Interviewer: The target is a peptidase S24/S26A/S26B/S26C domain-containing protein from a Halobacteriovoraceae bacterium.

Target sequence: MKITKEEFNKIKSNFKKPRQVKILTGSMDPFIKAGDRVTIRPFNSEDLKEFDTIVFWQDDKLICHFLYKKEVRSDSLVYHTKGLNSKELDSPVNEEQILGVVTAPTLPSWKKFLMRFIF

Starting nanobody, numbered sequentially along the chain: EVQLVESGGGLVQPGGSLRLSCAASGRDFSRYDFGWFRQAPGKGRELVASISHDSRIIYYPDSVEGRFTISRDNAKRMVYLQMNSLRAEDTAVYYCAARLADGLYDPKIYWGQGTQVTVSS

Structure prediction before any mutation:
Amino acid sequence: MKITKEEFNKIKSNFKKPRQVKILTGSMDPFIKAGDRVTIRPFNSEDLKEFDTIVFWQDDKLICHFLYKKEVRSDSLVYHTKGLNSKELDSPVNEEQILGVVTAPTLPSWKKFLMRFIF
Amino acid sequence: EVQLVESGGGLVQPGGSLRLSCAASGRDFSRYDFGWFRQAPGKGRELVASISHDSRIIYYPDSVEGRFTISRDNAKRMVYLQMNSLRAEDTAVYYCAARLADGLYDPKIYWGQGTQVTVSS
């Protein structure tokens, strides 16, 4: 399903409270499977951590991938994300593209620790 | 950033033991997670032990569980891999690796140059 930039901006401006959404793709399988319902909350950059799962708009669609890296550029933050099953990083993500953060399910701390070395 | 130098490799008979050392130089040793990897000829690198910056999380794959022990000494800025009950399949170049525990702004893994371990009759 394609989502225009204007449609996404309206969705984001109206997204004020946590909600459940259904994940349609398997790019995060087996962590999040196609058909799973996940809980997301509105974006807050101050409480993001490595390997949080974020939902963002890119290429006319919503994508649910791991946060891999933050980068400070001259006047803003740029976020680098990656799917569990992806070989390459996604195109860089600006703050305005981020809809929210997945709060359920989450990876346990030990698995995030292991992923730092093998992901 | 951190620089890593491994030592303690060598030739050992099956059933023997070796202790590998990794000397870490640079700032903030206590902020790093460490791991040991190995790479046999014609194979990819394989994680064989890792230890978190606060030593509260330690991981071993099944292939070495019960035989290998990772430890760290923050005062000496050293990471160790004690290898017991060595087998021929443990023959590899062993690498020390480090990554900031809070690596969201710097997810880079730092690698040493490696030390050869050969287990042979």
């Amino acid at each position: 399903m394609k989502i225009t930039k204007e449609e996404f901006n309206k969705i984001k401006s109206n997204f004020k409270k946590p909600r459940q959404v259904k994940i349609l793709t398997g790019s995060m399988d087996p962590f999040i499977k196609a058909g799973d319902r996940v809980t997301i909350r509105p974006f807050n950059s101050e409480d993001l951590k490595e390997f949080d799962t974020i939902v963002f708009w890119q290429d006319d669609k919503l994508i649910c991938h791991f946060l891999y890296k933050k980068e400070v550029r001259s006047d803003s933050l740029v976020y680098h994300t990656k799917g569990l099953n992806s070989k390459e990083l996604d195109s860089p993500v600006n703050e305005e593209q981020i809809l929210g953060v997945v709060t359920a399910p989450t990876l346990p701390s030990w698995k995030k620790f292991l992923m730092r070395f093998i992901f | 950033e951190v620089q890593l130098v491994e030592s303690g490799g060598g030739l050992v008979q099956p059933g023997g033991s070796l202790r590998l050392s990794c000397a870490a130089s640079g700032r903030d040793f206590s902020r790093y997670d460490f791991g040991w990897f190995r790479q046999a000829p014609g194979k990819g690198r394989e994680l064989v032990a890792s230890i978190s910056h606060d030593s509260r999380i330690i991981y071993y794959p099944d292939s070495v569980e019960g035989r290998f022990t990772i430890s760290r000494d923050n005062a000496k800025r050293m990471v160790y891999l004690q290898m017991n009950s060595l087998r021929a399949e443990d023959t590899a170049v062993y690498y020390c690796a480090a990554r900031l525990a809070d690596g969201l702004y710097d997810p880079k893994i730092y690698w040493g140059q490696g030390t050869q371990v050969t287990v042979s009759s």

Designer: Every structure and outcome here is computed, and none comes from a binding measurement.

Interviewer: What happens with Ser52Arg? The binder's Ser52, in CDR2, rests against target Phe113.

Designer: Predicted affinity decreases sharply, and the mutant has no reliable docking position. A long, charged side chain probably cannot fit where a small serine meets an aromatic ring.

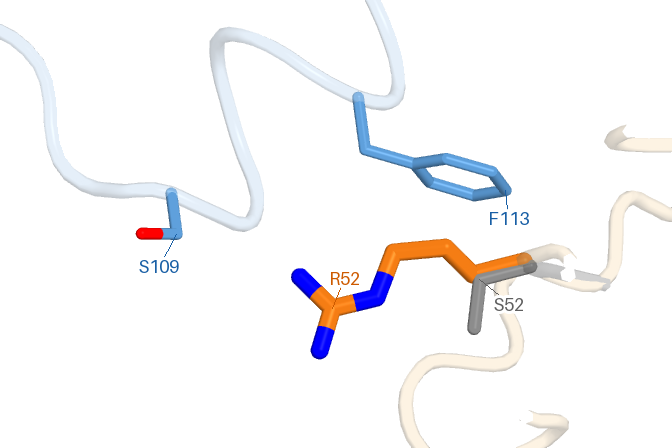
Ser52Arg, laid onto the earlier design's pose near target Ser109 and Phe113, with the old side chain gray, the new one orange and target residues blue. The close-ups each come from a single predicted structure, whose polar contacts are dashed; the text counts only contacts that most of the models share.

Interviewer: And Tyr59Ala/Gly103Tyr? In CDR2, Tyr59 contacts target Leu114, while Gly103 in CDR3 grazes target Glu50.

Designer: The pair decreases predicted affinity and leaves the binding geometry uncertain. Alanine may give up hydrophobic contact, or tyrosine may crowd the loop; their effects cannot be separated.

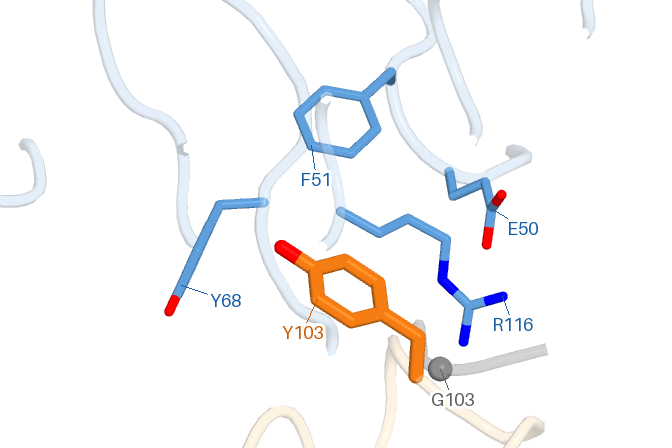
Gly103Tyr with target Glu50, Phe51, Tyr68 and Arg116.

Interviewer: What about Ser50Trp/Leu104Trp? Ser50 in CDR2 meets the target's helical Phe113 and Phe117. Leu104 in CDR3 nestles among target Lys49, Glu50, Leu67, Lys69 and Lys70, with a backbone hydrogen bond to Lys70.

Designer: There is a large decrease in predicted affinity, with no trustworthy complex. Both sites are already in close contact, so either tryptophan could be too bulky.

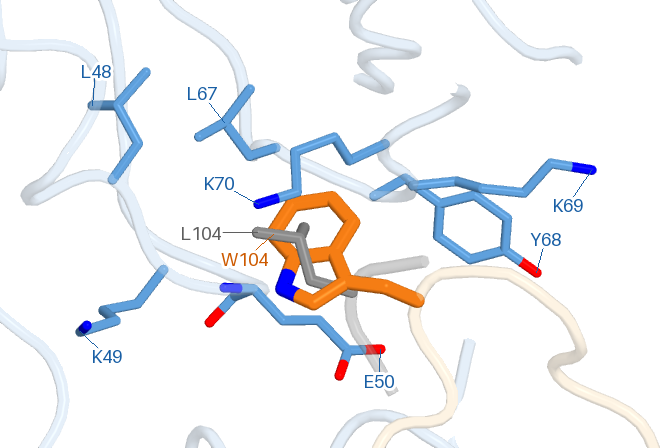
Leu104Trp among target Leu48 to Glu50 and Leu67 to Lys70.

Interviewer: Tyr105 in CDR3 lies against Lys70 on a target strand. What does Tyr105Arg do?

Designer: Predicted affinity decreases, and the placement becomes uncertain. The ring probably supports the lysine's hydrocarbon stem, whereas arginine removes that surface and brings positive charges together.

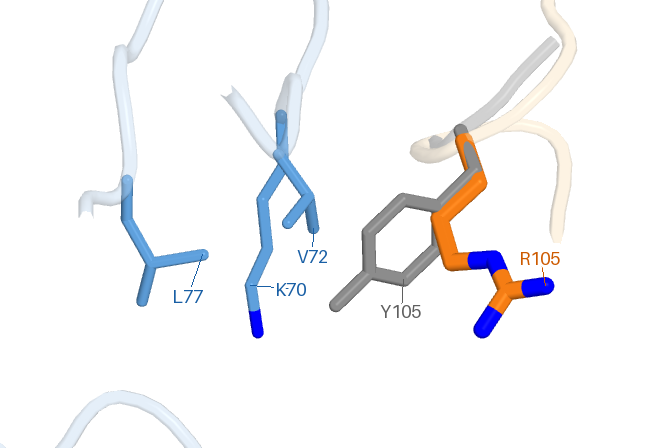
Tyr105Arg near target Lys70, Val72 and Leu77.

Interviewer: How about Ile57Met? This CDR2 isoleucine touches Ser109, Trp110 and Phe113 on the target helix.

Designer: Here predicted affinity increases, making this the best design so far. Methionine touches the same residues, so the contacts alone don't explain the gain. Its flexible, unbranched chain may fit the helix more comfortably.

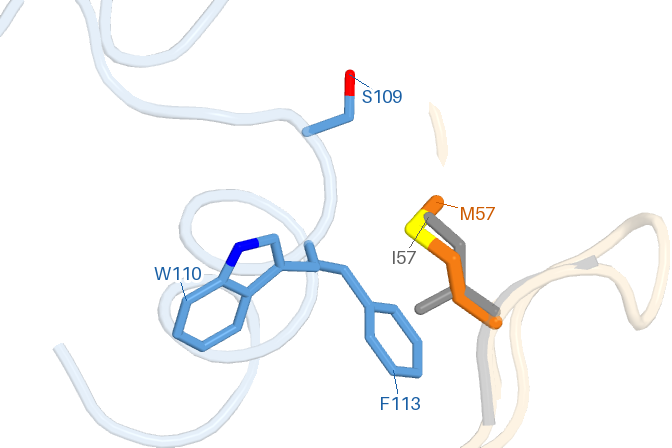
Ile57Met beside target Ser109, Trp110 and Phe113.

Interviewer: With Met57 carried forward, what of Gly103Ser/Pro107Ser? In CDR3, Gly103 now makes a backbone hydrogen bond to target Glu50, and Pro107 sits against target Tyr68 and Lys69.

Designer: Predicted affinity decreases. Both serines only brush those partners, and the binder's Ala101 loses its backbone hydrogen bond to target Arg116. Binder Asp102 gains a salt bridge to Arg116, and binder Leu104 reaches target Leu48 and Tyr68, but that is evidently insufficient. Glycine, proline or both may help set the loop's shape.

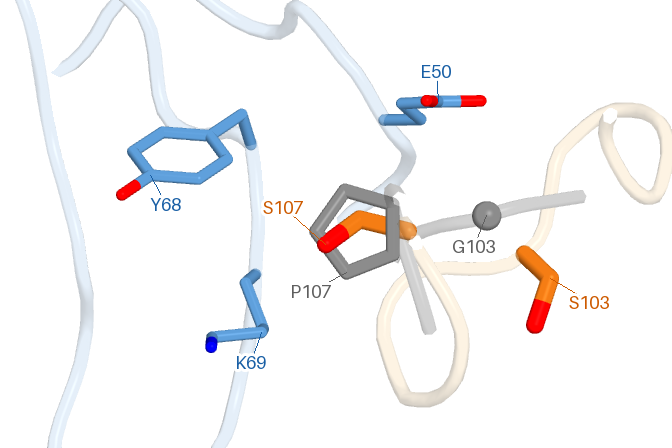
Pro107Ser and Gly103Ser with target Glu50, Tyr68 and Lys69.

Interviewer: Consider Gly35Ile/Tyr105Asp. Gly35 in CDR1 has only slight contact with target Phe117, and Tyr105 leans on target Lys70.

Designer: Predicted affinity decreases steeply, and no convincing arrangement emerges. Aspartate could attract lysine, but it sacrifices the ring, while isoleucine may crowd Phe117. Either could be responsible.

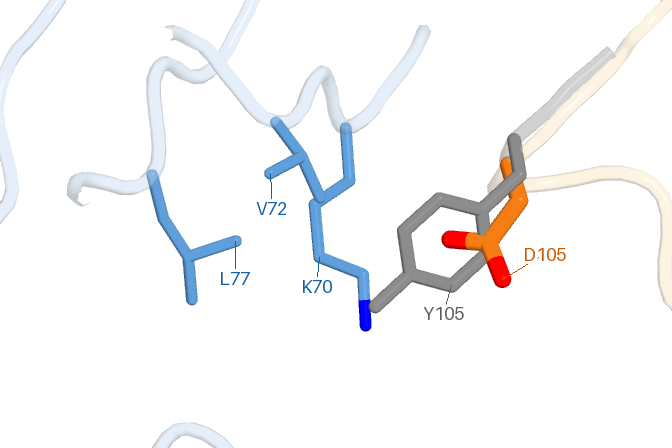
Tyr105Asp near target Lys70, Val72 and Leu77.

Interviewer: Ala98, at the base of CDR3, just skims target Phe117. What comes of Ala98Met?

Designer: Predicted affinity is essentially unchanged, so alanine stays. Methionine also makes only marginal contact, suggesting that its extra length adds little to the interface.

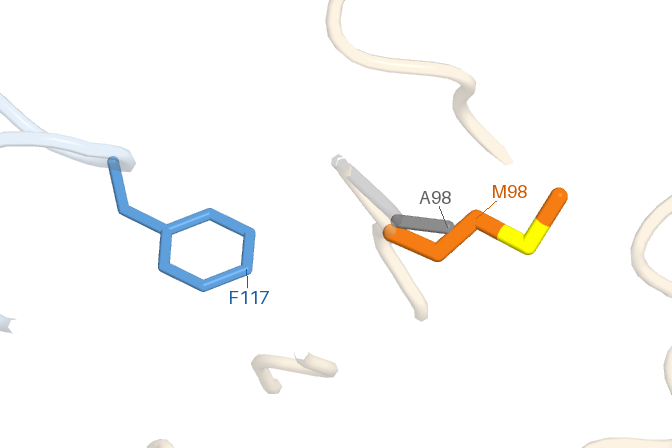
Ala98Met near target Phe117.

Interviewer: And Ala101Phe? This CDR3 alanine hydrogen-bonds to target Arg116 through its backbone.

Designer: It leaves predicted affinity about the same and is not kept. The hydrogen bond survives, as it needs no particular side chain, and the ring finds no new partner.

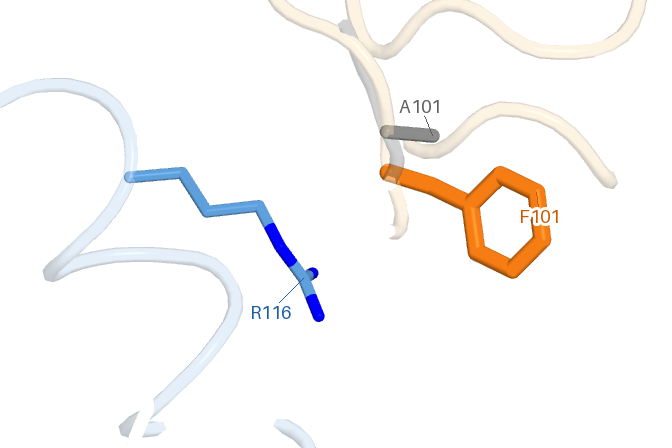
Ala101Phe beside target Arg116.

Interviewer: Ile109 in the binder's CDR3 presses against target Phe117. How does Ile109Trp fare?

Designer: Predicted affinity decreases greatly. Tryptophan touches both Arg116 and Phe117 on the target, but binder Arg99 loses contact with Phe117, and framework Leu47 shifts from target Ile118 to Phe117. The large ring seems to disturb how the helix sits.

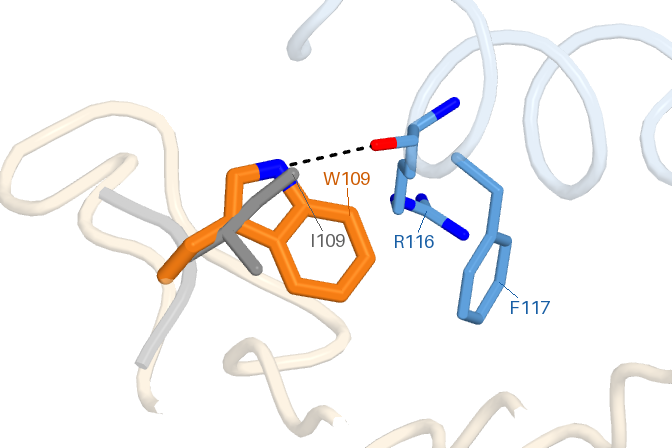
Ile109Trp with target Arg116 and Phe117.

Interviewer: Take Asp33Phe/Pro107Phe. Asp33 in CDR1 contacts target Phe113 and Phe117 and forms a salt bridge with Arg116. Pro107 meets target Tyr68 and Lys69.

Designer: The result is a sharp decrease in predicted affinity, without a dependable structure for the complex. Phenylalanine cannot make that salt bridge, and replacing proline could distort CDR3, so both are plausible causes.

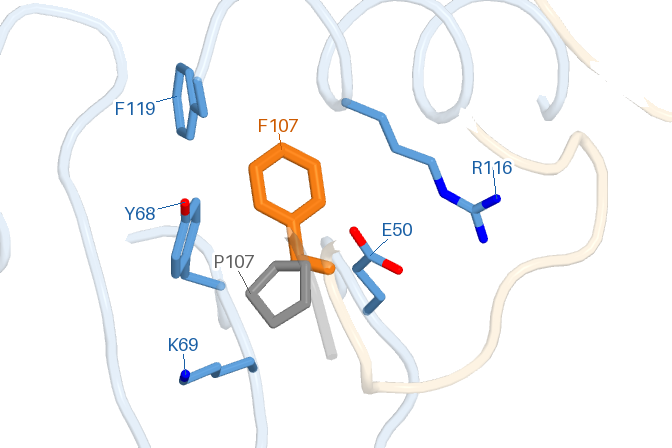
Pro107Phe near target Glu50, Tyr68, Lys69, Arg116 and Phe119.

Interviewer: What about Ile51Val/Arg99Tyr? Ile51 in CDR2 scarcely reaches target Phe113. Arg99 in CDR3 forms a salt bridge with target Glu50, hydrogen-bonds to the backbone of target Arg116, and lies against Arg116 and Phe117.

Designer: Predicted affinity decreases markedly, and the docking is unresolved. I suspect the loss of arginine, which links the target's loop and helix, though neither mutation appears alone.

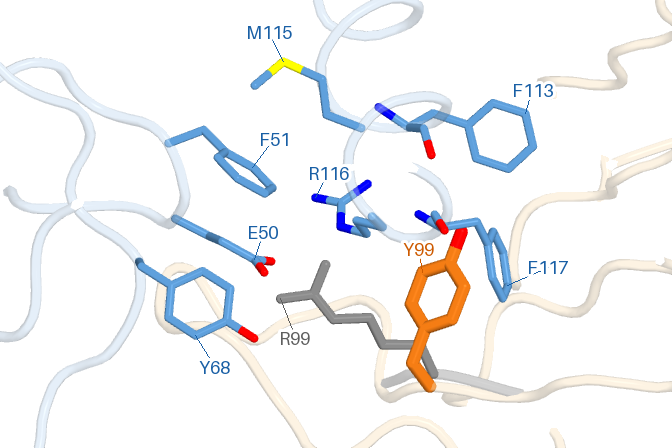
Arg99Tyr, laid onto the earlier design's pose near target Glu50, Phe113, Arg116 and Phe117.

Interviewer: How does Asp33Glu/Ile109Leu compare? Asp33 pairs with target Arg116 and touches Phe113 and Phe117, while Ile109 also contacts Phe117.

Designer: Predicted affinity increases, and this becomes the best design so far. Both new residues keep those contacts, although binder Ala101 loses its hydrogen bond to Arg116. Glutamate's longer reach or leucine's different branching may improve the fit; this mutant cannot say which.

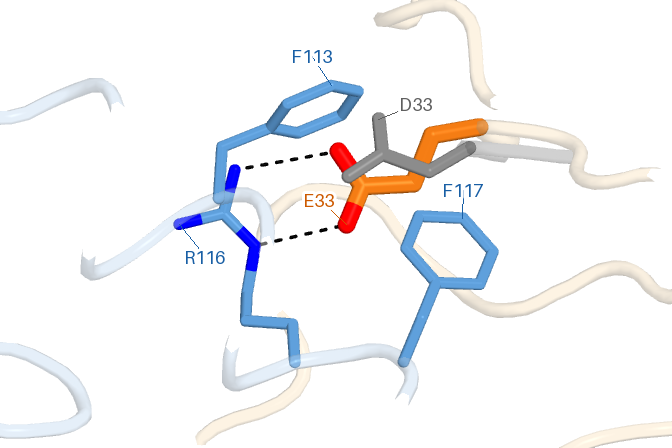
Asp33Glu with target Phe113, Arg116 and Phe117.

Interviewer: On that background, what does Arg31Asn/Lys108Arg do? Neither Arg31 in CDR1 nor Lys108 in CDR3 has a lasting contact with the target.

Designer: It increases predicted affinity, so both mutations join the best design so far. The new residues make no consistent contact either, and binder Asp102 now approaches the similarly charged target Glu50. The contacts don't account for the gain, which may be indirect.

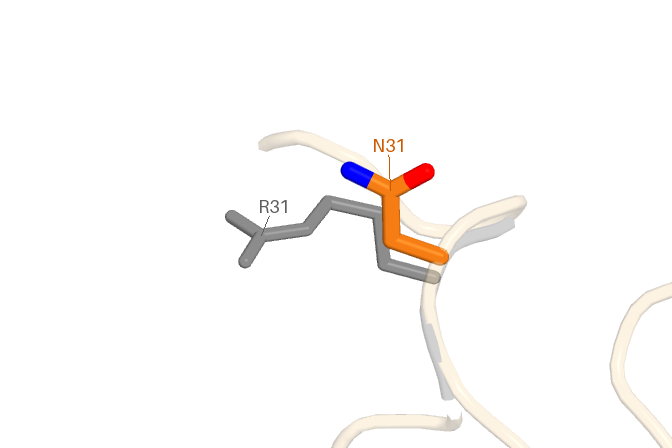
Arg31Asn, with no target residue close enough to be drawn.

Interviewer: And Tyr105Val, where the tyrosine still rests on target Lys70?

Designer: Predicted affinity decreases. Valine only grazes target Lys69 and Lys70, and the loss comes even though binder Asp102 no longer sits close to target Glu50. With arginine, aspartate and valine all appearing in poorer mutants, the broad ring seems to be what matters.

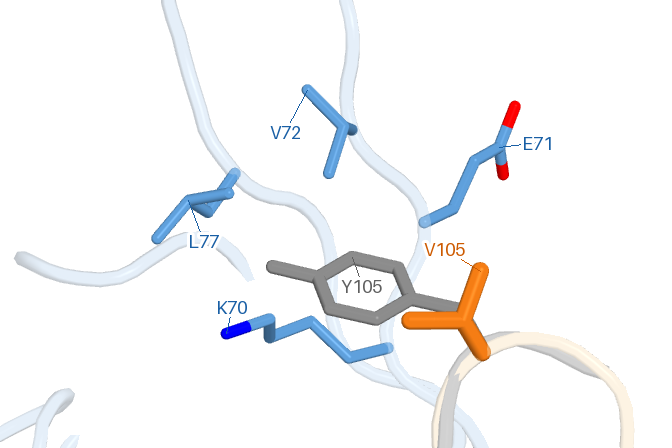
Tyr105Val near target Lys70, Glu71, Val72 and Leu77.

Interviewer: What happens with Glu33Thr/Met57Phe? Glu33 bridges to target Arg116 and contacts Phe113 and Phe117. Met57 currently touches target Ser109 and Phe113.

Designer: A large decrease in predicted affinity follows, and the binder cannot be placed reliably. Threonine lacks the charge for the salt bridge, and phenylalanine may be too rigid against the helix. Their shares are unknown.

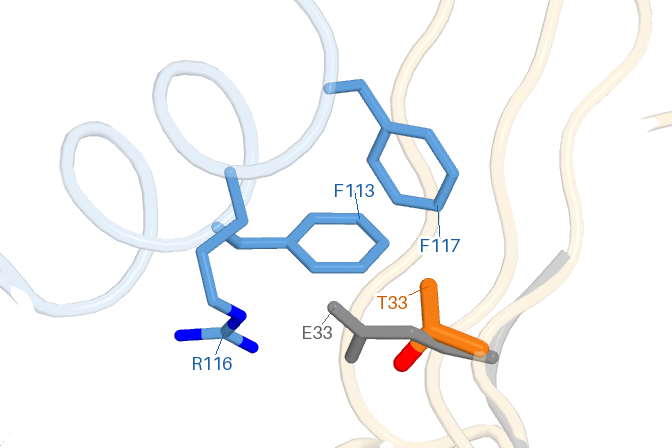
Glu33Thr, laid onto the earlier design's pose near target Phe113, Arg116 and Phe117.

Interviewer: And Ser52Phe/Pro107Trp? Ser52 adjoins target Phe113, and Pro107 adjoins target Tyr68 and Lys69.

Designer: Predicted affinity decreases sharply, with no credible binding geometry. Every mutant with a large residue at either position fares badly, which suggests limited room, though this pair isolates neither.

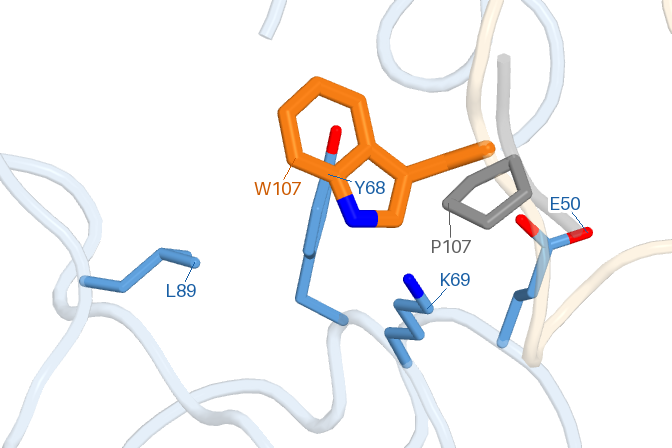
Pro107Trp, laid onto the earlier design's pose near target Glu50, Tyr68, Lys69 and Leu89.

Interviewer: What about Glu33Asp alone? The glutamate holds the salt bridge to target Arg116 and lies against Phe113 and Phe117.

Designer: Predicted affinity decreases, so glutamate stays. Aspartate still touches both rings but loses the salt bridge, and binder Arg99 loses contact with Phe117. Binder Ala101 regains its hydrogen bond to Arg116, and the like-charge approaches of binder Arg99 to Arg116 and Asp102 to target Glu50 disappear, without making up the difference. In this background, glutamate's extra methylene probably provides the reach the salt bridge needs.

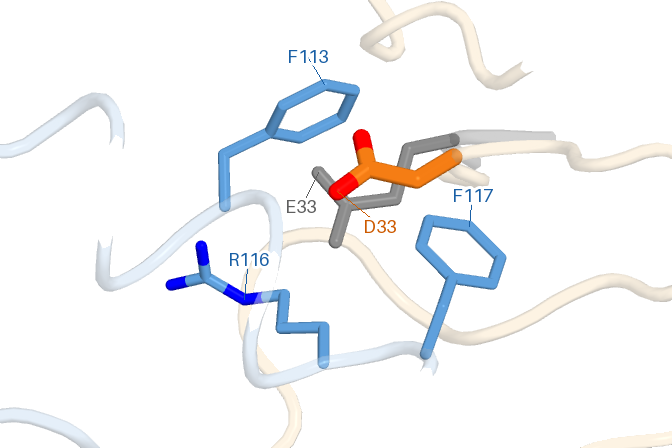
Glu33Asp with target Phe113, Arg116 and Phe117.

Interviewer: Which design is best overall?

Designer: The one carrying Arg31Asn/Asp33Glu/Ile57Met/Lys108Arg/Ile109Leu. Its predicted affinity is far higher than the starting nanobody's, and its interface is modelled with confidence.

Its sequence is: EVQLVESGGGLVQPGGSLRLSCAASGRDFSNYEFGWFRQAPGKGRELVASISHDSRMIYYPDSVEGRFTISRDNAKRMVYLQMNSLRAEDTAVYYCAARLADGLYDPRLYWGQGTQVTVSS

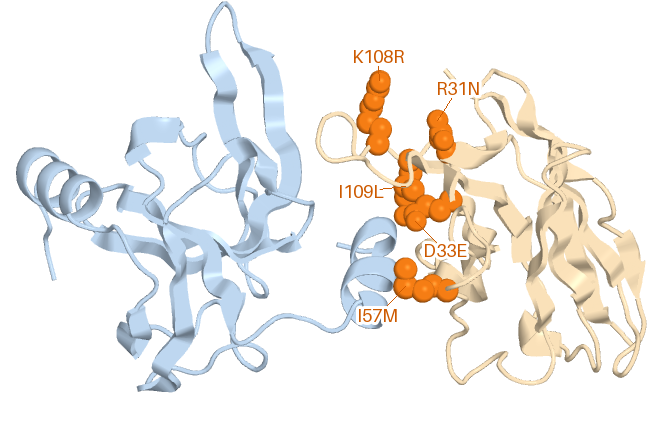
The whole final complex, with the target pale blue, the binder pale orange and side chains that differ from the start as orange spheres.

Interviewer: What does this target want from a binder?

Designer: The predictions favor a close fit around the target's helical Phe113 and Phe117. On the binder, that means small residues at 50 and 52, flexible methionine at 57 and a medium aliphatic residue at 109, supported by Phe37, Leu47 and Tyr59. They also favor complementary charges, with binder Glu33 reaching target Arg116 and binder Arg99 pairing with target Glu50.

Along the target's loop and strand, they favor keeping the binder's Gly103 and Leu104 with their backbone hydrogen bonds, an aromatic ring at 105 against target Lys70, and compact Pro107. Asn31 and Arg108 help as a pair, for unclear reasons. Extra bulk at 98 or 101 brings no predicted benefit. The changes to avoid are large side chains at 50, 52, 104, 107 or 109, loss of the ring at 105, and removal of either salt bridge, bearing in mind that several of these warnings rest on paired mutations.